# Reading the interface of a minibinder for a helix-turn-helix protein

Target, a helix-turn-helix protein from Gammaproteobacteria: MSQYYLSEVASQMLKTLGQNMEAAIQSRESKSAFADRIGVSRETIRKMCQGKPGLDWGIWVASLDALGLLNHLSEVAAPEKDALGQSIRLGRTVRQVIDLDSDF

Starting binder, 82 residues: HEELSNLSEEEKEEMREAMLEELEEMREKIEADPGISQGKLAAYLLVLIKMSVIAEQSGVETEELDKKMMEINKIIKEKMNN

Predicted structure:
């Protein structure tokens, strides 16, 4: 029962994300060169590009940073556009139940 | 992590409605951005995945949320492959 955080829908979206990252990396360098640049194993980058679950959030963030794309994450995830922020404006307390930063 | 199953039925519905509003807003922004970058698409996908996890953990009804998330995922895939 434990450790199953991903629905079928979330799994499909993670695969799309992996494809997006692979395209962004390979427009510039091999996956092996990219892995060396950010300090992870080639297998870790392969898993990321395949959309495998269980990778640390920091790997996704470091990858965006290494691609020069981290600004887009802060632009999209601005507090006013965050589902939790929107929920607080319409009601309250949902954020107290959910810790988004620790679960991905 | 926290147990999201402690939400009242009213809190679950409020959260679900807020998520549906955010998904519609996200879809519109993605569709309205003809030159959207790979990085911005990746950022939207990360937000979608986190929202999906929260919806599952909180026990809200996910059928309409899942439908909207898959519609956005398809739009993102089309923008990536063009």
């Amino acid at each position: 029962m434990s450790q199953y955080y991903l629905s079928e829908v979330a799994s499909q979206m993670l695969k799309t994300l992996g494809q997006n990252m692979e395209a962004a990396i390979q427009s510039r360098e091999s996956k092996s060169a990219f892995a060396d640049r950010i300090g992870v194993s080639r297998e870790t980058i392969r898993k990321m590009c395949q959309g495998k679950p269980g990778l640390d959030w920091g790997i996704w963030v470091a990858s965006l940073d290494a691609l020069g794309l981290l600004n887009h994450l802060s632009e999209v995830a601005a507090p006013e556009k965050d589902a939790l922020g929107q929920s607080i404006r319409l009601g309250r307390t949902v954020r107290q139940v959910i810790d988004l930063d620790s679960d991905f | 992590h926290e147990e999201l199953s402690n939400l009242s039925e009213e809190e679950k519905e409020e959260m679900r409605e807020a998520m549906l509003e955010e998904l519609e807003e996200m879809r519109e922004k993605i569709e309205a951005d003809p030159g959207i970058s790979q990085g911005k698409l990746a950022a939207y996908l990360l937000v979608l995945i986190k929202m999906s996890v929260i919806a599952e953990q909180s026990g809200v009804e996910t059928e309409e949320l899942d439908k909207k998330m898959m519609e956005i995922n398809k739009i993102i895939k089309e923008k990536m492959n063009n």

The binder's third helix lies across a hydrophobic target surface that includes Met13, Leu17, Trp57, Val76 and Phe104. Its fourth helix follows the target helix bearing Val9, Thr16 and Asn20. All structures and binding outcomes here are computed, with no measured affinities behind them.

Each step alters the running best, initially the starting binder. Substituted residues belong to the binder, and the partners they contact belong to the target.

## Step 1: Met15→Gln and Lys50→Glu

Met15 grazes target Ser87, while Lys50 rests against Trp57 and Phe104. What follows from a polar residue at 15 and a charge reversal at 50?

Result: Predicted affinity is about the same, and neither substitution is kept. In a shifted pose, Gln15 only brushes Leu90 and Glu50 only brushes Trp57. Binder Leu45 gains contact with Met13, which may compensate.

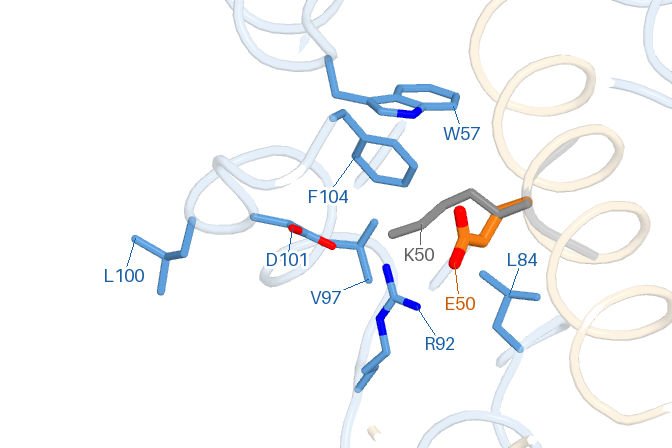
Lys50→Glu near target Trp57 and Phe104, with the old side chain gray, the new one orange and target residues blue. These views use one predicted model apiece and draw its polar contacts as dashes; some don't hold up in repeat predictions, and the text doesn't count them.

## Step 2: Ala42→Leu and Tyr44→Val

Ala42 lightly touches target Leu17, Asn20, Met21 and Leu64, and Tyr44 leans on Val76. What if the first grows and the second shrinks?

Result: The variant ranks about level and is set aside. Leu42 meets Leu17 and Leu64, but Val44 has no lasting partner, and binder Gln38 loses a hydrogen bond to Asn20. Gains and losses may cancel.

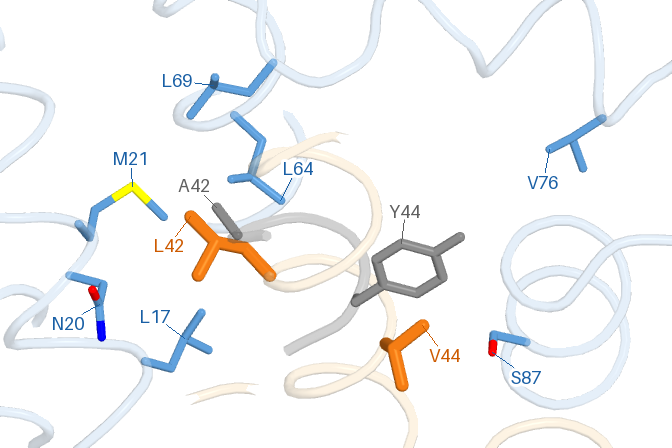
Ala42→Leu and Tyr44→Val with target Leu17, Leu64 and Val76.

## Step 3: Leu41→Val and Asp66→Glu

Leu41 skims target Asn20, and Asp66 sits against Val9. Do these conservative substitutions matter?

Result: Predicted affinity hardly moves, so the running best stands. Val41 meets Asn20 and Glu66 retains Val9. The shifted pose costs binder Gln38 a hydrogen bond and brings binder Glu22 near the like-charged target Asp82.

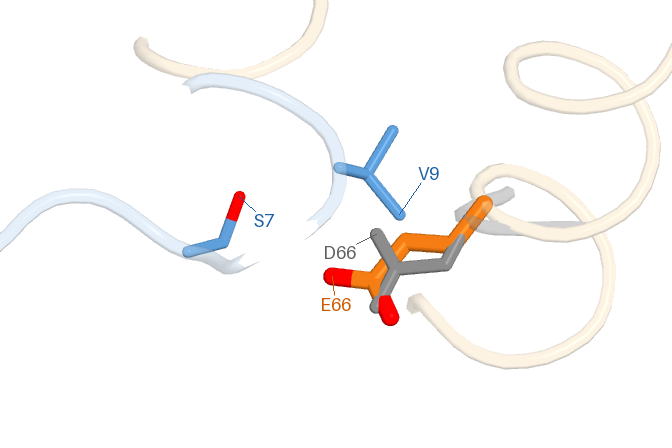
Asp66→Glu beside target Ser7 and Val9.

## Step 4: Glu22→Arg and Met80→Arg

Glu22, in helix 2, has no consistent partner. Met80, in helix 4, contacts target Thr16, Gln19 and Asn20. How do arginines fare here?

Result: Predicted affinity increases, and both enter the running best. Arg22 hydrogen-bonds to the backbone of Val76, Ala77 and Ala78, and Arg80 to Gln19. Arginine plausibly suits the carbonyls exposed where that target helix ends at Ala77, though the two substitutions are not tested separately.

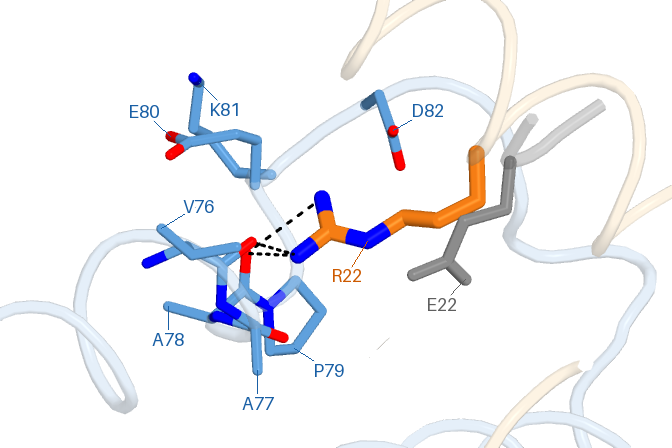
Glu22→Arg beside target Val76, Ala77 and Ala78.

## Step 5: Leu4→Val, Glu21→Asp and Asn73→Lys

Leu4 and Glu21 make no regular target contact. Asn73 touches Met13 and hydrogen-bonds to Thr16. What happens when all three change?

Result: The variant ranks far lower and is dropped. It has no reliably predicted binding arrangement. A long, charged lysine may fit poorly in Asn73's place, but the other substitutions could contribute.

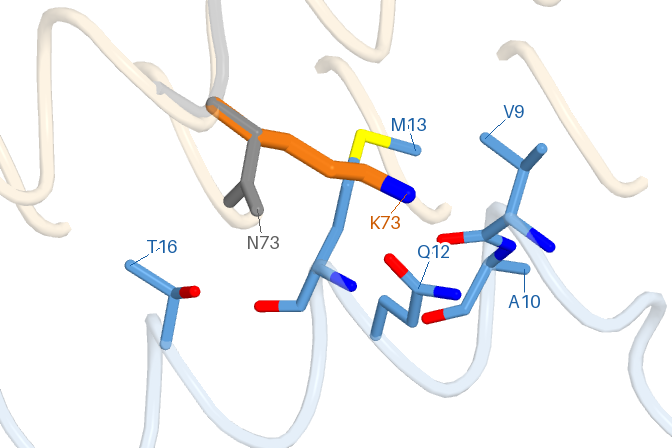
Asn73→Lys, laid onto the earlier design's pose, near target Met13 and Thr16.

## Step 6: Tyr44→Glu and Leu48→Ile

Tyr44 contacts target Val76, and Leu48 contacts Met13. How does helix 3 respond to an acid and a differently branched side chain?

Result: This design is predicted to bind better and becomes the running best. Glu44 keeps Val76 and adds a hydrogen bond to His72, while Ile48 stays against Met13. The new bond may help, as may the shifted packing.

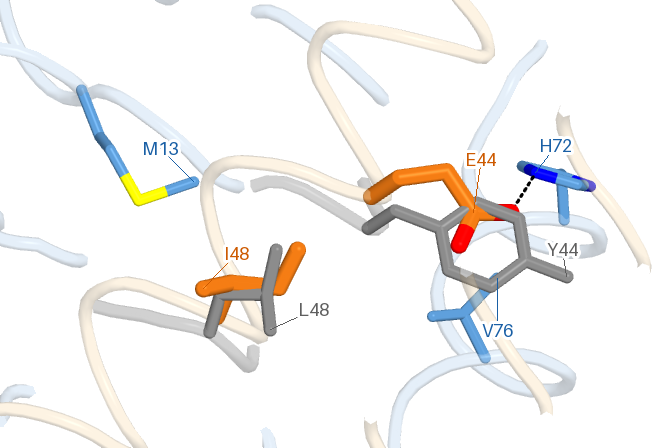
Tyr44→Glu and Leu48→Ile with target Met13, His72 and Val76.

## Step 7: Gln38→Pro and Lys40→Glu

At the start of helix 3, Gln38 hydrogen-bonds to target Asn20 and touches Ala23, while Lys40 lies against His72. What do a proline and a charge reversal do?

Result: Predicted affinity is far lower, and the variant is discarded. No dependable pose emerges. Proline gives up the side-chain hydrogen bond, and Glu40 lands one helical turn from binder Glu44, where the acids may repel.

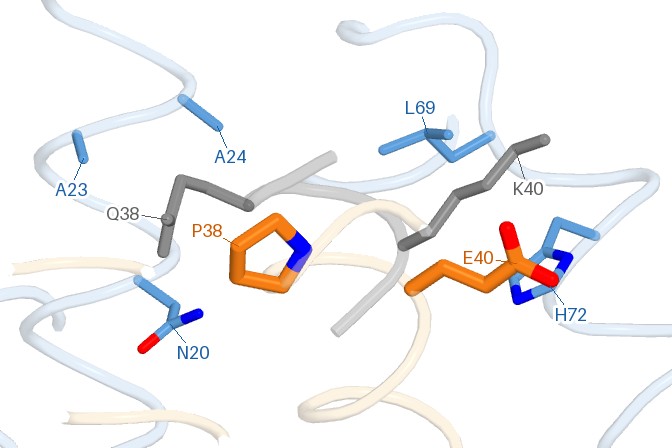
Gln38→Pro and Lys40→Glu, laid onto the earlier design's pose, near target Asn20, Ala23 and His72.

## Step 8: Gln38→Pro, Lys40→Glu and Glu44→Tyr

Gln38 and Lys40 start with the same partners, and Glu44 contacts target His72 and Val76. What if the previous pair comes with tyrosine restored at 44?

Result: The design ranks higher, and all three substitutions carry forward. Pro38 nestles against Asn20, Ala23 and Ala24. Glu40 forms a backbone-mediated hydrogen bond with His72, and Tyr44 covers His72 and Val76.

Only position 44 differs from step 7, so the pair's effect depends on that neighbor. This fits repulsion between Glu40 and Glu44, and proline is generally comfortable in a helix's first turn.

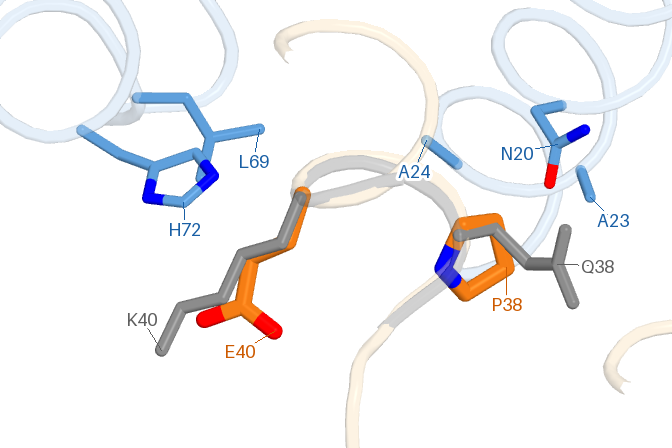
Gln38→Pro and Lys40→Glu with target Asn20, Ala23, Ala24 and His72.

## Step 9: Ala42→Tyr and Leu46→Met

Ala42 has only glancing contacts, including target Leu17 and Leu64. Leu46 sits among Leu17, Trp57, Trp60 and Phe104. How does this patch take a ring and a more flexible chain?

Result: Predicted affinity decreases sharply, and the running best stays. The binder cannot be placed with confidence. Leucine was tolerated at 42 in step 2, so tyrosine may be too bulky, or methionine may fill Leu46's pocket poorly.

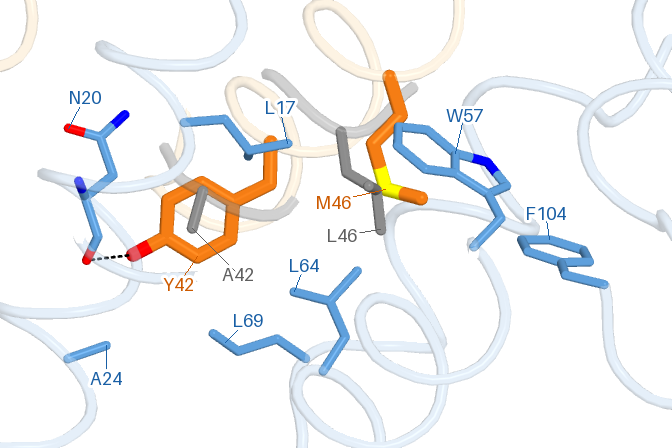
Ala42→Tyr and Leu46→Met near target Leu17, Trp57, Leu64 and Phe104.

## Step 10: Ala18→Phe and Leu45→Lys

Ala18 grazes target Leu84 and Ile98, and Leu45 lies across Met13, Thr16 and Leu17. What comes of added bulk at one and charge at the other?

Result: The variant is predicted to bind far worse and is rejected. Its pose is unresolved. Burying lysine against Met13 and Leu17 is probably costly, though Phe18 could also crowd the interface.

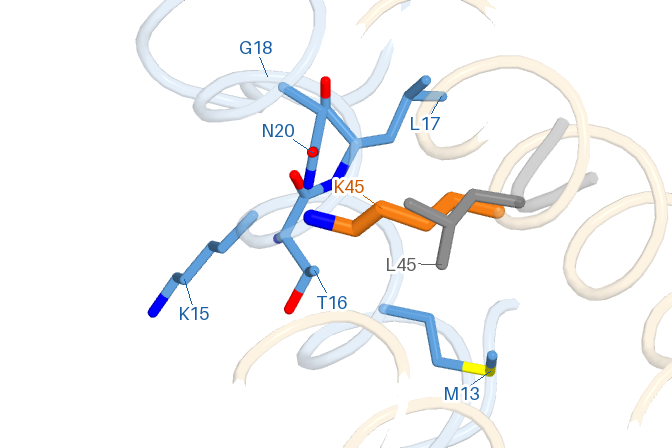
Leu45→Lys, laid onto the earlier design's pose, near target Met13, Thr16 and Leu17.

## Step 11: Leu7→Lys and Arg22→Lys

Leu7, in a loop, has no regular partner. Arg22 bonds to the target backbone from Val76 to Ala78. How do lysines compare?

Result: The ranking is essentially unchanged, and neither is adopted. Lys7 stays unengaged, while Lys22 hydrogen-bonds to the Val76 backbone and touches Ala77. Either positively charged donor appears to serve at 22.

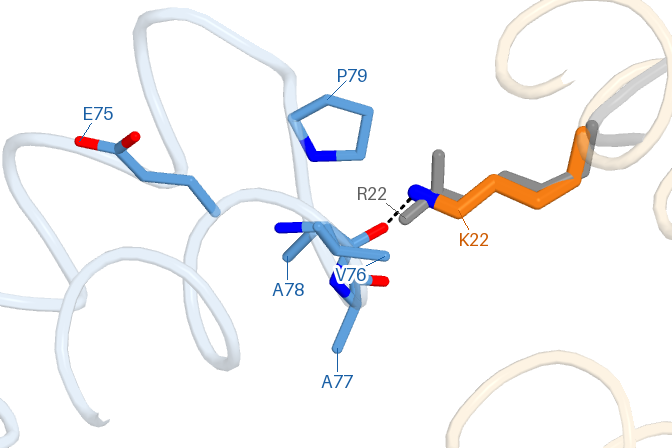
Arg22→Lys beside target Val76, Ala77 and Ala78.

## Step 12: Ala18→Val and Glu25→Gln

In helix 2, Ala18 lightly contacts target Leu84 and Ile98, and Glu25 has no stable partner. What do a larger side chain and a neutral amide bring?

Result: Predicted affinity stays similar, and the running best holds. Val18 reaches Leu90, Gln25 reaches Glu80, and binder Val53 meets Trp57. These added contacts do not explain the flat outcome.

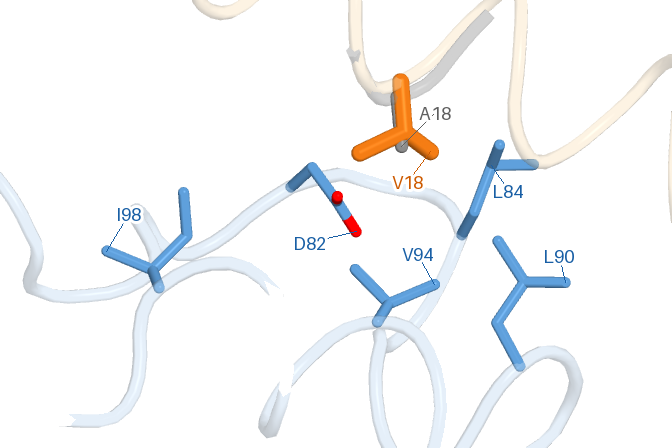
Ala18→Val near target Leu84, Leu90 and Ile98.

## Step 13: Leu7→Ile, Arg22→Phe and Leu46→Arg

Leu7 is unengaged, Arg22 bonds to the target backbone, and Leu46 contacts Leu17, Trp57, Trp60 and Phe104. What if charged and hydrophobic character trade places?

Result: The variant ranks much lower and is abandoned. No trustworthy complex is predicted. Phenylalanine cannot make Arg22's hydrogen bonds, and Arg46 would bring charge into a nonpolar pocket. Either could account for the fall.

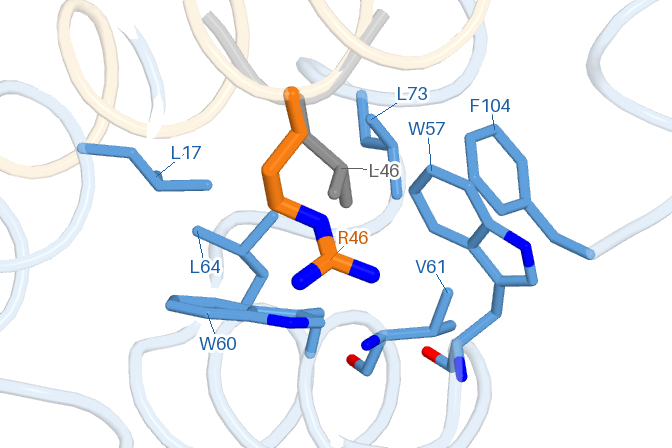
Leu46→Arg, laid onto the earlier design's pose, among target Leu17, Trp57, Trp60 and Phe104.

## Step 14: Leu41→Met, Lys50→Met and Ser58→Ala

Leu41 brushes target Asn20, and Ser58 has no lasting contact. Lys50 now touches Trp57 and forms a salt bridge with Asp103. How do three nonpolar replacements compare?

Result: Predicted affinity is little changed, so none is retained. Met41 remains marginal and Ala58 unengaged. Met50 contacts Trp57 and Val94, and this packing may offset the lost salt bridge.

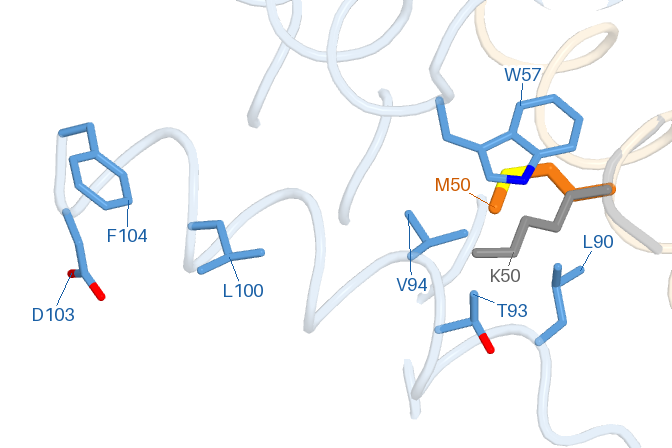
Lys50→Met near target Trp57, Val94 and Asp103.

## Step 15: Lys50→Pro and Asn73→Tyr

Lys50 contacts target Trp57 and Asp103, while Asn73 touches Met13 and bonds to Thr16. What do rings do at these helical positions?

Result: Predicted affinity is much lower, and the running best remains. Pro50 meets Trp57 and Val94, and Tyr73 hydrogen-bonds to Gln12 while touching Met13 and Thr16. However, the pose moves and binder Met69 loses Ala10. Unlike Pro38, Pro50 sits mid-helix and may distort it, while Tyr73 may be too large.

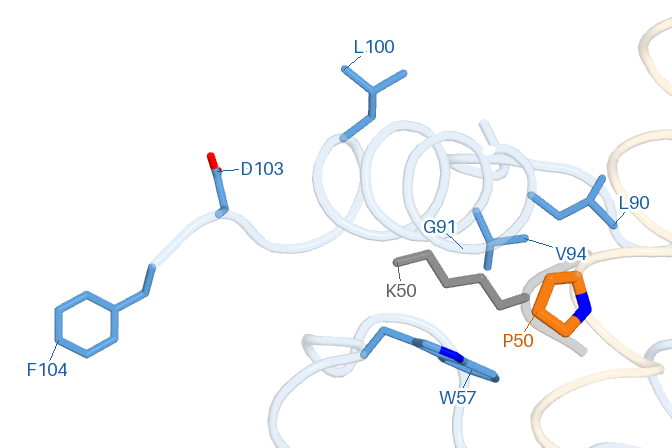
Lys50→Pro near target Trp57, Val94 and Asp103.

## Step 16: Lys50→Met and Arg80→Met

Lys50 pairs with target Asp103 beside Trp57, and Arg80 now rests against Asn20. What if both charges are removed?

Result: The variant ranks about equal and is not kept. Met50 contacts Trp57 and Leu100, and Met80 contacts Gln19 and Asn20. Neither charge seems essential, which suggests, without proving, that Arg22 mattered more in step 4.

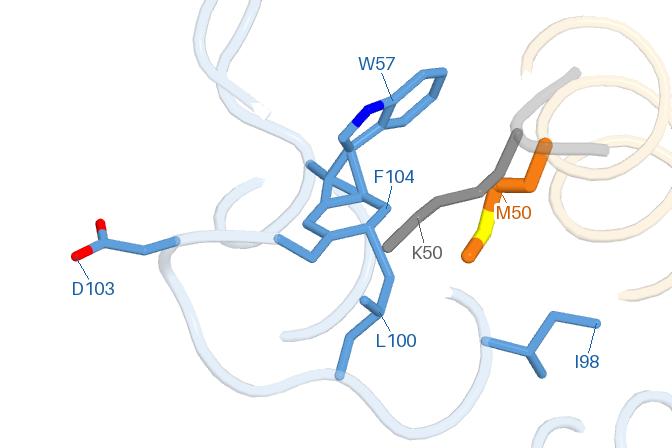
Lys50→Met near target Trp57, Leu100 and Asp103.

## The final design

The overall best comes from step 8, and its predicted affinity is far higher than the starting binder's. It carries Glu22→Arg, Gln38→Pro, Lys40→Glu, Leu48→Ile and Met80→Arg, and its interface is modelled with confidence.

Final binder: HEELSNLSEEEKEEMREAMLERLEEMREKIEADPGISPGELAAYLLVIIKMSVIAEQSGVETEELDKKMMEINKIIKEKRNN

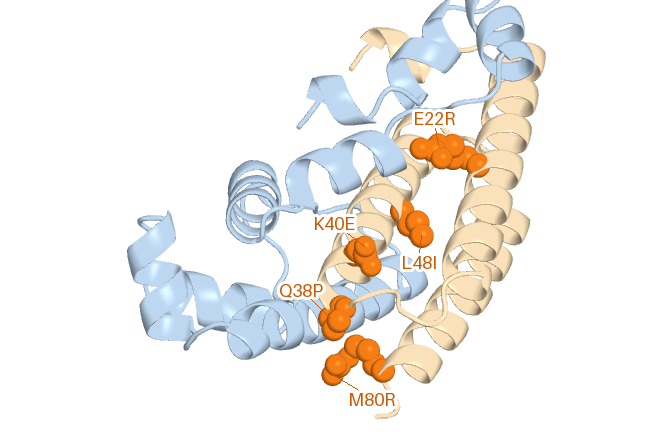
The whole final complex, with the target pale blue, the binder pale orange and side chains that differ from the start as orange spheres.

## What this target wants from a binder

The predictions favor a hydrophobic face on helix 3. Binder Leu45, Ile48 and Ile49 cover target Met13, Leu46 sits among Leu17, Trp57, Trp60 and Phe104, and Val47 meets Val76. On helix 4, binder Met69 and Met70 cover target Val9, and the small, polar Asn73 bonds to Thr16.

Around this core, they favor arginine or lysine at binder position 22, facing the target backbone at Val76. Binder Pro38 and Glu40 do well when accompanied by Tyr44. Positions 50 and 80 accept either a long basic side chain or methionine.

The predictions argue against charge at binder positions 45 and 46, acids at both 40 and 44, a mid-helix proline at 50, aromatic rings at 18, 22 or 42, and replacing Leu46 or Asn73. Because these appear only in combined substitutions, each is a likely hazard rather than a proven one.